Fitting a nanobody to a FAS1-like dehydratase domain

How do you cover a greasy patch of protein and still satisfy the positive charges around it? That was the problem posed by this site on a FAS1-like dehydratase domain-containing protein from Actinomycetes, where strands and loops presented hydrophobic side chains alongside lysines and arginines. Every complex described here was modelled, and every binding outcome was predicted from those models rather than measured.

The target sequence was: MSQDPNVLIGEMIAAGNERISVARDEVNRPMIHHLCDAMEETNPIYLDPEAARAAGHPDVVAPPSALQVWNMINPSDPEIESDVDRAYAHLAECGYPKVVAVNCDQEYDRYLVPGDLLTASEKVESFVGPKQTGLGEGYFITTLTTYTDQQGDRVGTMRFRTLWYNPEKRNS

The starting nanobody was: EVQLVESGGGLVQPGRSLTLSCAASGFTVKDLVSGWYRQAPGKQRELVAAINELSIDYADSVKGRFTISRDNAKNSIYLQMNSLRPEDTALYYCAAFDFDSDDEYWGQGTQVTVSS

A model of the two together, with the target as the first chain:
Amino acid sequence: MSQDPNVLIGEMIAAGNERISVARDEVNRPMIHHLCDAMEETNPIYLDPEAARAAGHPDVVAPPSALQVWNMINPSDPEIESDVDRAYAHLAECGYPKVVAVNCDQEYDRYLVPGDLLTASEKVESFVGPKQTGLGEGYFITTLTTYTDQQGDRVGTMRFRTLWYNPEKRNS
Amino acid sequence: EVQLVESGGGLVQPGRSLTLSCAASGFTVKDLVSGWYRQAPGKQRELVAAINELSIDYADSVKGRFTISRDNAKNSIYLQMNSLRPEDTALYYCAAFDFDSDDEYWGQGTQVTVSS
Repeated sequence: MSQDPNVLIGEMIAAGNERISVARDEVNRPMIHHLCDAMEETNPIYLDPEAARAAGHPDVVAPPSALQVWNMINPSDPEIESDVDRAYAHLAECGYPKVVAVNCDQEYDRYLVPGDLLTASEKVESFVGPKQTGLGEGYFITTLTTYTDQQGDRVGTMRFRTLWYNPEKRNS
Repeated sequence: EVQLVESGGGLVQPGRSLTLSCAASGFTVKDLVSGWYRQAPGKQRELVAAINELSIDYADSVKGRFTISRDNAKNSIYLQMNSLRPEDTALYYCAAFDFDSDDEYWGQGTQVTVSS
């Protein structure tokens, strides 16, 4: 197997292969309530339709920070390996087995309302390295998930960036 | 201006414990990857432990003996060092890493000496 992660992962980025998942459930009030409880979120636009309409929304809306929840893999779902899964495994096999999450950035185009049904599309977006870092030599990999509604319109994105590194390869 | 100030170093006997503290200013510790490094005389600086919001990592040589932790309210990170050995003798540095800007921030270090 290649010991240069740039070869395989560069091919993945060029190919642009996506893992597509359609949410099992539409955005719904019971889940919004549970998410608000778990996050200790009390803004009435999420819980009270009259407050939401007074704020200019057609109905209660879902908290934007919970965007990814609607398309989480359920325990009963079949396991489908993606280019993201393969890229992570490949980095470990190439000698970069340690990982830290660097950041997770979300963009929101609109509030979600009950009845929205989301499709998530996940791919490897970018790959940078090798770089000498304070943790050791490593590679930064960014995945992009794009969320679209039932009309095919984009509603948001999530970018997840990780550093895969080897602490034994630190230059001075 | 970013500053990292270590404290808690000293001379201890083998088998004893010591807690290192690192007070941060000029940034919020939970926003960056932070950690402890050490450098023994004549050796390269090595990672001891790293922490951020999502994960904790340890060097193999200290697993089970050292614990890194964070106090967001005090904007500080800590290293609890148990079962100290002479091989742990080193200058211990606190560090933080901003991988967006490629900036690294380092403290001046606190000496730990383990001697019988």

Residues were numbered sequentially along each chain, without an antibody numbering scheme. At the outset, the binder's CDR3 loop placed F97 and F99 against the hydrophobic surface, while its D57, D100 and D102 paired with target K98, R161 and K131, respectively. Each mutant was built on the best design so far, which I will call the working design, and compared with it.

The first mutant combined N52D, L54I and S55K in CDR2. Binder N52 had hydrogen-bonded to the backbone of target A101, L54 had rested against that alanine, and S55 had grazed target V100 and A101. The set was predicted to be harmful and was dropped. No reliable binding arrangement emerged. Aspartate cannot donate a hydrogen bond as asparagine can, which may have mattered, but the replacements were not separated.

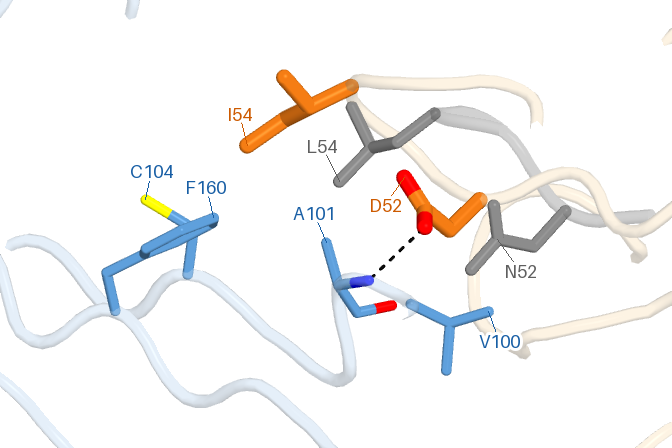
Binder L54I and N52D near target V100, A101 and C104, with old side chains in gray, new ones in orange and target residues in blue. In every panel, a dashed line is a polar contact in that particular model; the text follows the consensus of the predictions, so the two can differ.

Next came V33A, Y58L and D102N. Binder V33 had brushed target A101 and L135, Y58 had just reached target K98, and D102 had formed a salt bridge with target K131. The prediction was that this combination was harmful, and its position on the target was uncertain. Losing a charge and trimming the side chains were both plausible causes.

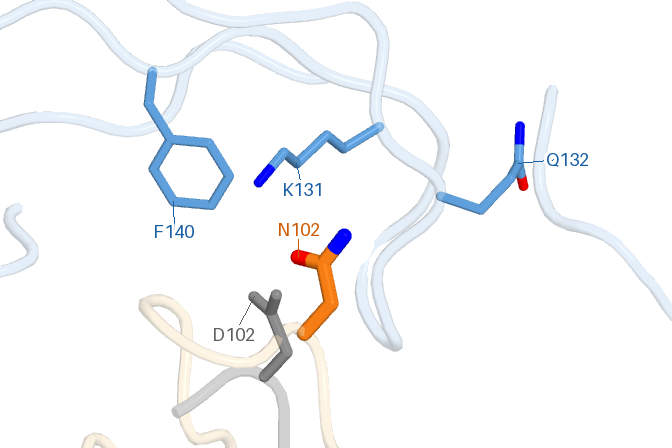
Binder D102N beside target K131, Q132 and F140.

Another mutant changed the binder's aspartates through D57E, D100Q and D102A. They had been paired with target K98, R161 and K131, with D57 also hydrogen-bonded to target Y165. These replacements were predicted to be harmful, leaving no trustworthy complex to inspect. Removing negative charge opposite a positive rim was a reasonable suspect, although the longer glutamate could also have contributed.

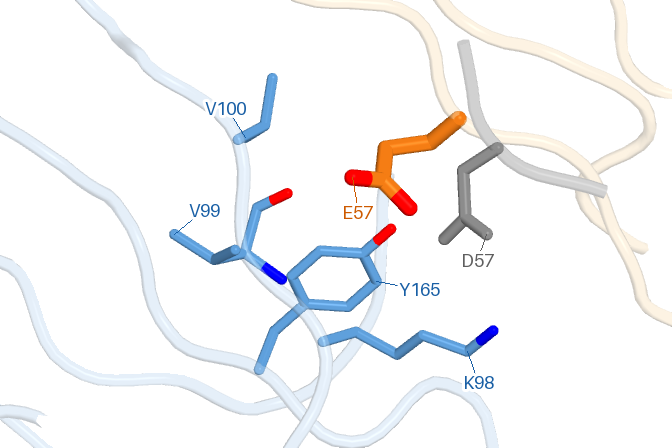
Binder D57E with target K98, V100 and Y165.

Then came F99Y alone. The binder's phenylalanine had nestled among target V102, T133, L135, F140 and L163, with a backbone hydrogen bond to target R161. Adding that one hydroxyl was predicted to be harmful. The mutant could not be placed with confidence, but a polar group would probably be costly to bury among such greasy neighbours.

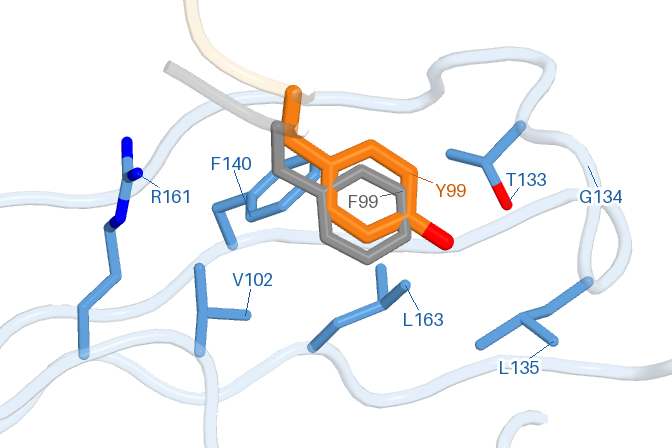
Binder F99Y among target V102, T133, L135, F140 and L163.

The following mutant carried N52V, D57E and D102Y, altering the binder's links to the target's A101 backbone, to K98 and Y165, and to K131. It came out as harmful in the prediction, with no dependable geometry. Valine has no side-chain hydrogen bonding and tyrosine no charge, so lost polar pairing offered a likely explanation. The starting nanobody remained the working design.

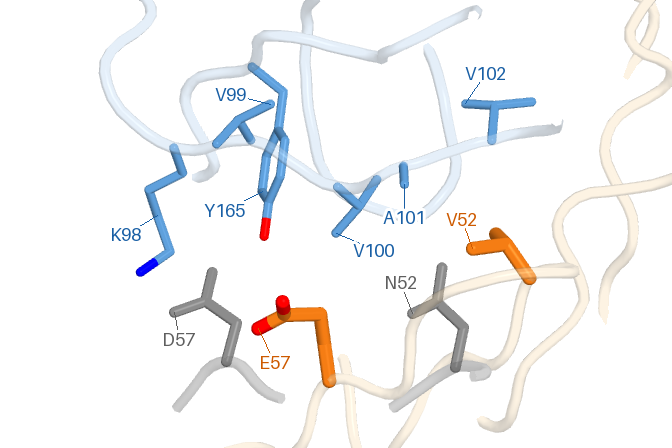
Binder D57E and N52V near target K98, A101 and Y165.

V29I and K30S were then combined with F99L. Binder V29 and K30, in CDR1, had made no lasting target contact, whereas F99 had occupied the hydrophobic patch. This mutant was predicted to be harmless but no improvement, and was not kept. L99 lay against target T133, F140 and L163 and made a backbone hydrogen bond to K131. Binder V33 settled onto target L135, while binder Y37 and E104 lost hydrogen bonds to that loop. Leucine apparently supplied enough nonpolar surface here.

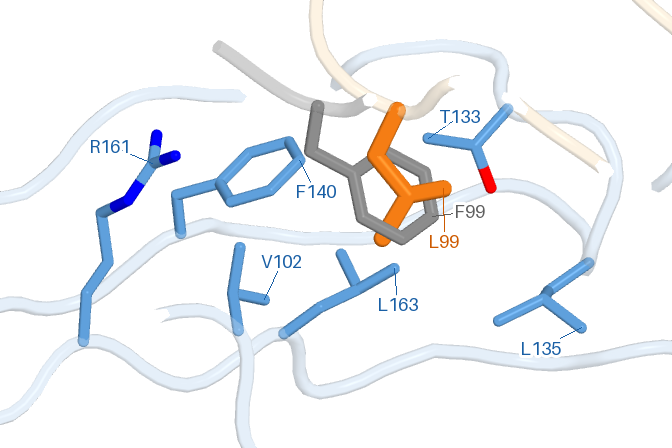
Binder F99L surrounded by target V102, T133, L135, F140 and L163.

The next pair was F99W and D100Y, changing the binder's ring in the hydrophobic patch and its salt bridge to target R161. Together they were predicted to be helpful, and this became the working design. W99 contacted target V100, V102, L135, F140 and L163, and Y100 hydrogen-bonded to target N103 and R161. Among other shifts, binder E104 gained a salt bridge with target R170, while binder D102 lost its own with K131. The larger ring's reach to V100 may have helped, though neither replacement was tested alone here.

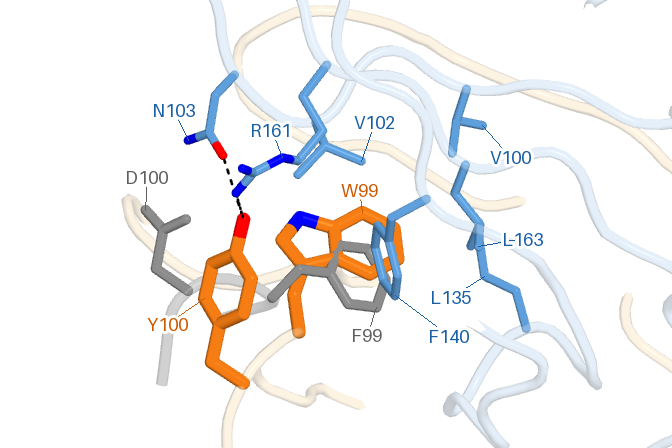
Binder F99W and D100Y with target V100, V102, N103, F140 and R161.

On that background came L32F, V33M and W99F. In the binder's CDR1, L32 had lacked a steady partner and V33 had only skimmed target L135, while W99 had covered the patch. The combination was predicted to be helpful and was carried forward. M33 packed against target V100 and L135, F99 regained target T133 and made a backbone hydrogen bond to K131, and binder D102 recovered its salt bridge. F32 made no steady contact. Methionine plausibly filled space that valine could not reach, but its contribution was not isolated.

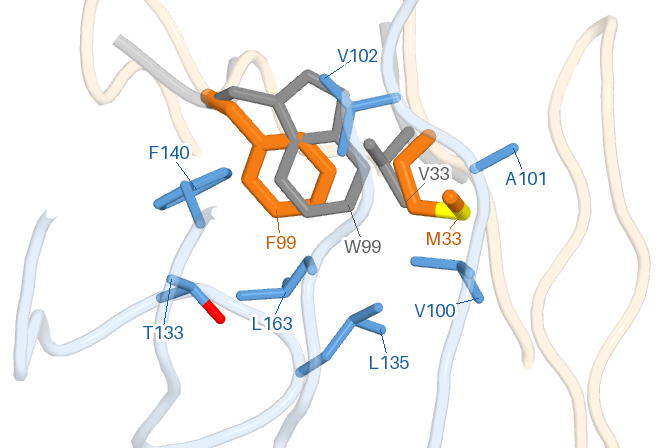
Binder W99F and V33M against target V100, V102, L135 and F140.

D57Y replaced the CDR2 aspartate that had engaged target K98 and Y165. The predicted effect was severely harmful, and the mutant was discarded. No convincing complex was obtained. Tyrosine removed the charge and introduced a bulky ring, which suggested that a compact acid suited the space beside this lysine.

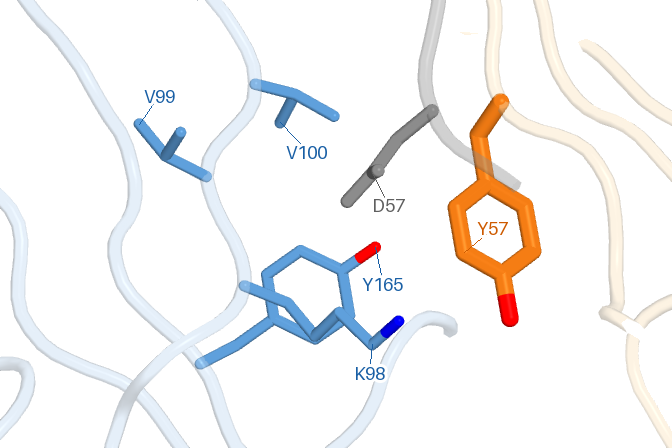
Binder D57Y beside target K98, V100 and Y165.

M33F exchanged the binder methionine lying against target V100 and L135. This was predicted to be very harmful, so methionine stayed. Phenylalanine touched the same residues, and the contacts alone did not explain the difference. Perhaps a flexible chain fitted where a broad, rigid ring was strained.

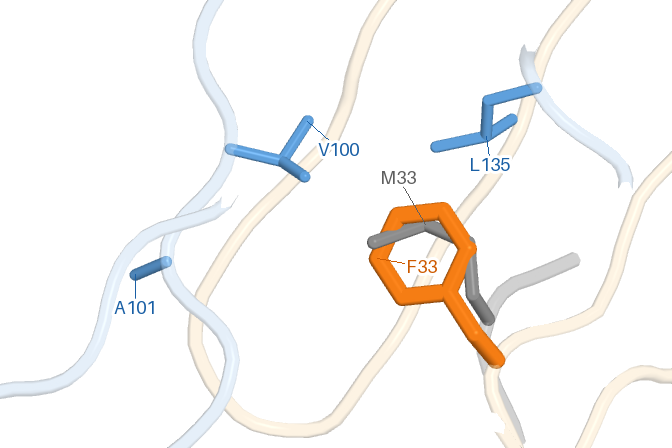
Binder M33F next to target V100, A101 and L135.

With Y100D, the binder gave up a tyrosine that had both packed against and hydrogen-bonded to target N103 and R161. Restoring the original aspartate was predicted to be helpful, and it entered the working design. D100 again formed a salt bridge with R161, so charge pairing seemed worth more than the ring's broader contact. Notice that tyrosine had arrived in a favourable pair: a replacement can travel with an improvement without being the best choice at its position.

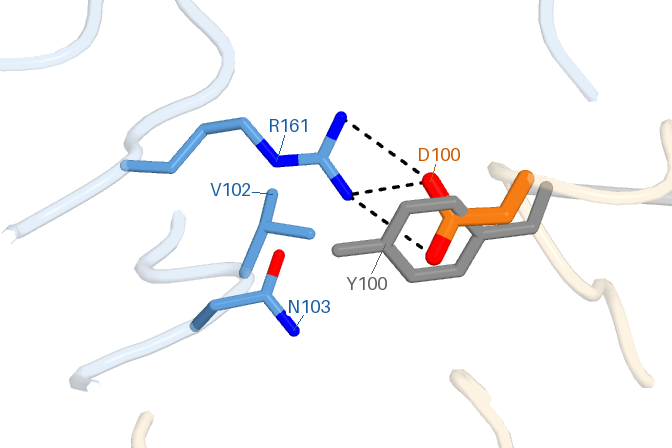
Binder Y100D with target V102, N103 and R161.

S101T altered a CDR3 serine with no persistent target contact. It was predicted to be harmless, without any gain, and serine was retained. Threonine found no partner either, so its extra methyl group probably had little to act on.

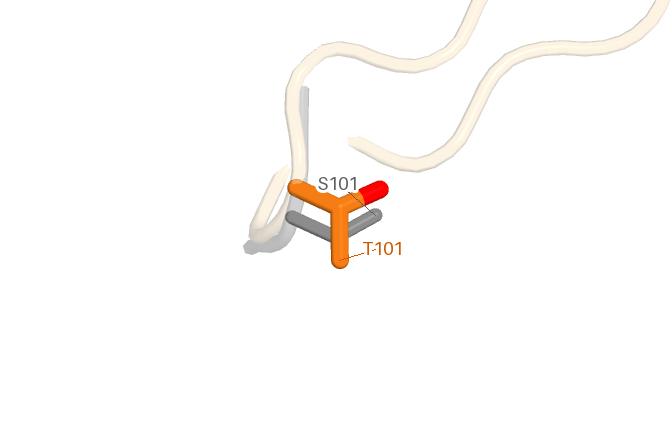
Binder S101T, with no target residue close enough to be drawn.

Nearby, D103E lengthened a binder acid that had no steady hold on the target. The prediction was essentially unchanged, making this a harmless replacement that was not adopted. Glutamate also stayed unengaged, presumably preserving the charge without adding an interaction.

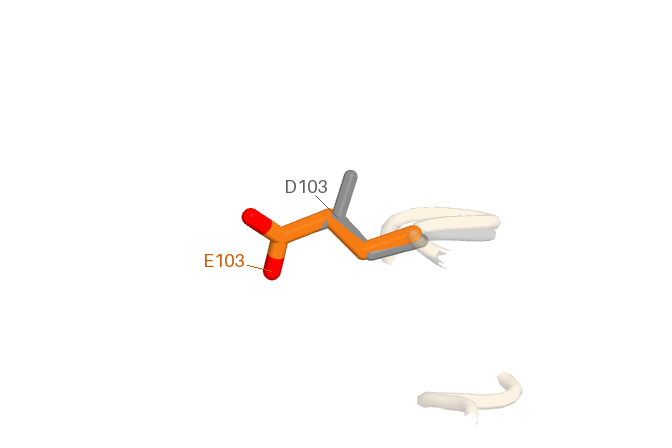
Binder D103E, with no target residue within drawing range.

Back in CDR1, F32Y added a hydroxyl to a ring that had no regular contact with the target. It was predicted to be harmless, and the working design stood as it was. Y32 likewise found no partner. The same chemistry had been unfavourable at binder position 99, probably because that ring sat within the interface.

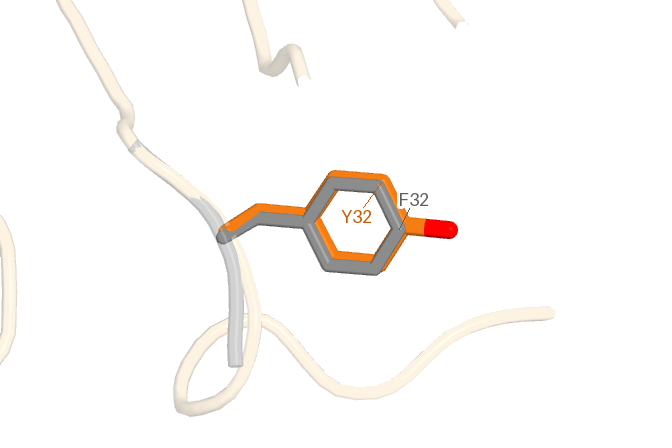
Binder F32Y, with no target residue near enough to appear.

F97H and F99V changed the CDR3 phenylalanines together. F97 had leaned on target G134 and L135, and F99 had spanned the hydrophobic patch. The pair was predicted to be harmful and was set aside. H97 kept only G134, while V99 packed only against target F140, retaining its backbone bond to K131. Binder L54 and D100 gained contacts, but D102 lost its salt bridge. Poorer coverage of the nonpolar surface was the likely cost.

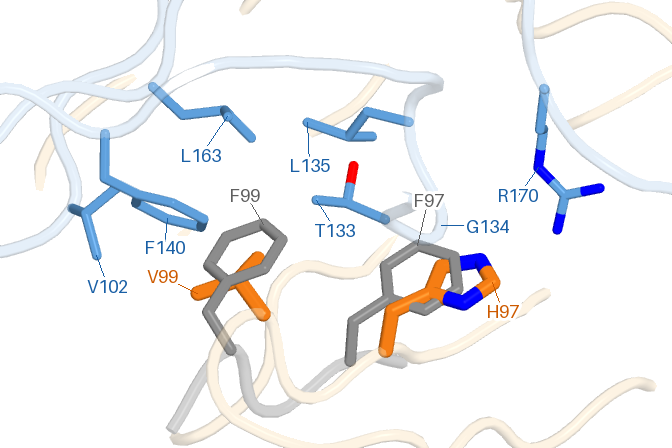
Binder F99V and F97H with target G134, L135, F140 and L163.

M33G, Y58T and D100S came together in another mutant. Binder M33 had contacted target V100 and L135, Y58 had made a backbone hydrogen bond to target K98, and D100 had paired with target R161. This set was predicted to be strongly harmful and was not kept. Its placement was unresolved, though losing both hydrophobic packing and a charge pair could account for the result.

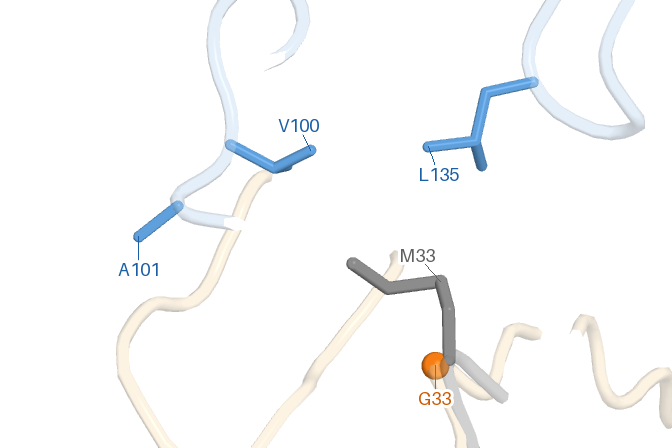
Binder M33G near target V100, A101 and L135.

The best design overall was therefore the working design left by Y100D: EVQLVESGGGLVQPGRSLTLSCAASGFTVKDFMSGWYRQAPGKQRELVAAINELSIDYADSVKGRFTISRDNAKNSIYLQMNSLRPEDTALYYCAAFDFDSDDEYWGQGTQVTVSS

It differed from the start only by L32F and V33M, since positions 99 and 100 had returned to their original residues. Even so, its predicted binding was far better, with moderate confidence in the modelled interface.

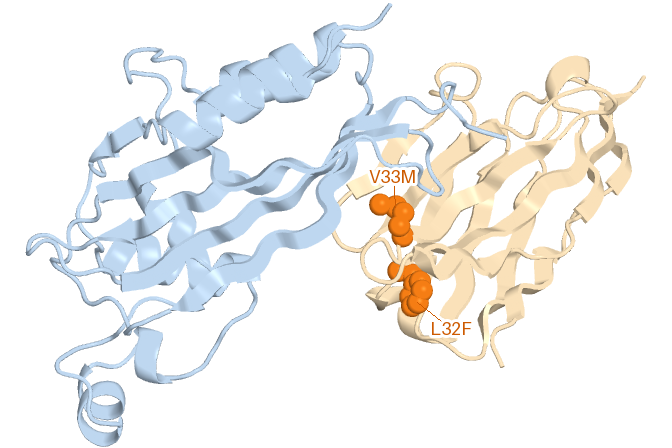
The whole final complex, with the target in pale blue, the binder in pale orange and the L32F and V33M side chains as orange spheres.

So what did this target want? The predictions favoured a hydrophobic centre, with binder F97 against target G134 and L135, F99 in the patch around target V102, F140 and L163, and a flexible methionine at binder position 33 reaching target V100 and L135. Position 99 also accommodated leucine or tryptophan in the company of other replacements. Around that centre, the predictions favoured aspartates at binder positions 57 and 100, facing target K98 and R161. Binder D102 opposite target K131, and N52 on the target's A101 backbone, also looked worth keeping, although they were changed only in combinations.

The things to avoid in the binder were tyrosine at 57 or 99, phenylalanine at 33, and combinations that stripped away the central packing or several rim charges. Conservative replacements at 101 and 103, or tyrosine for phenylalanine at 32, made little predicted difference. Above all, the models favoured nonpolar side chains shaped to the patch, bordered by short acids that met the target's positive charges.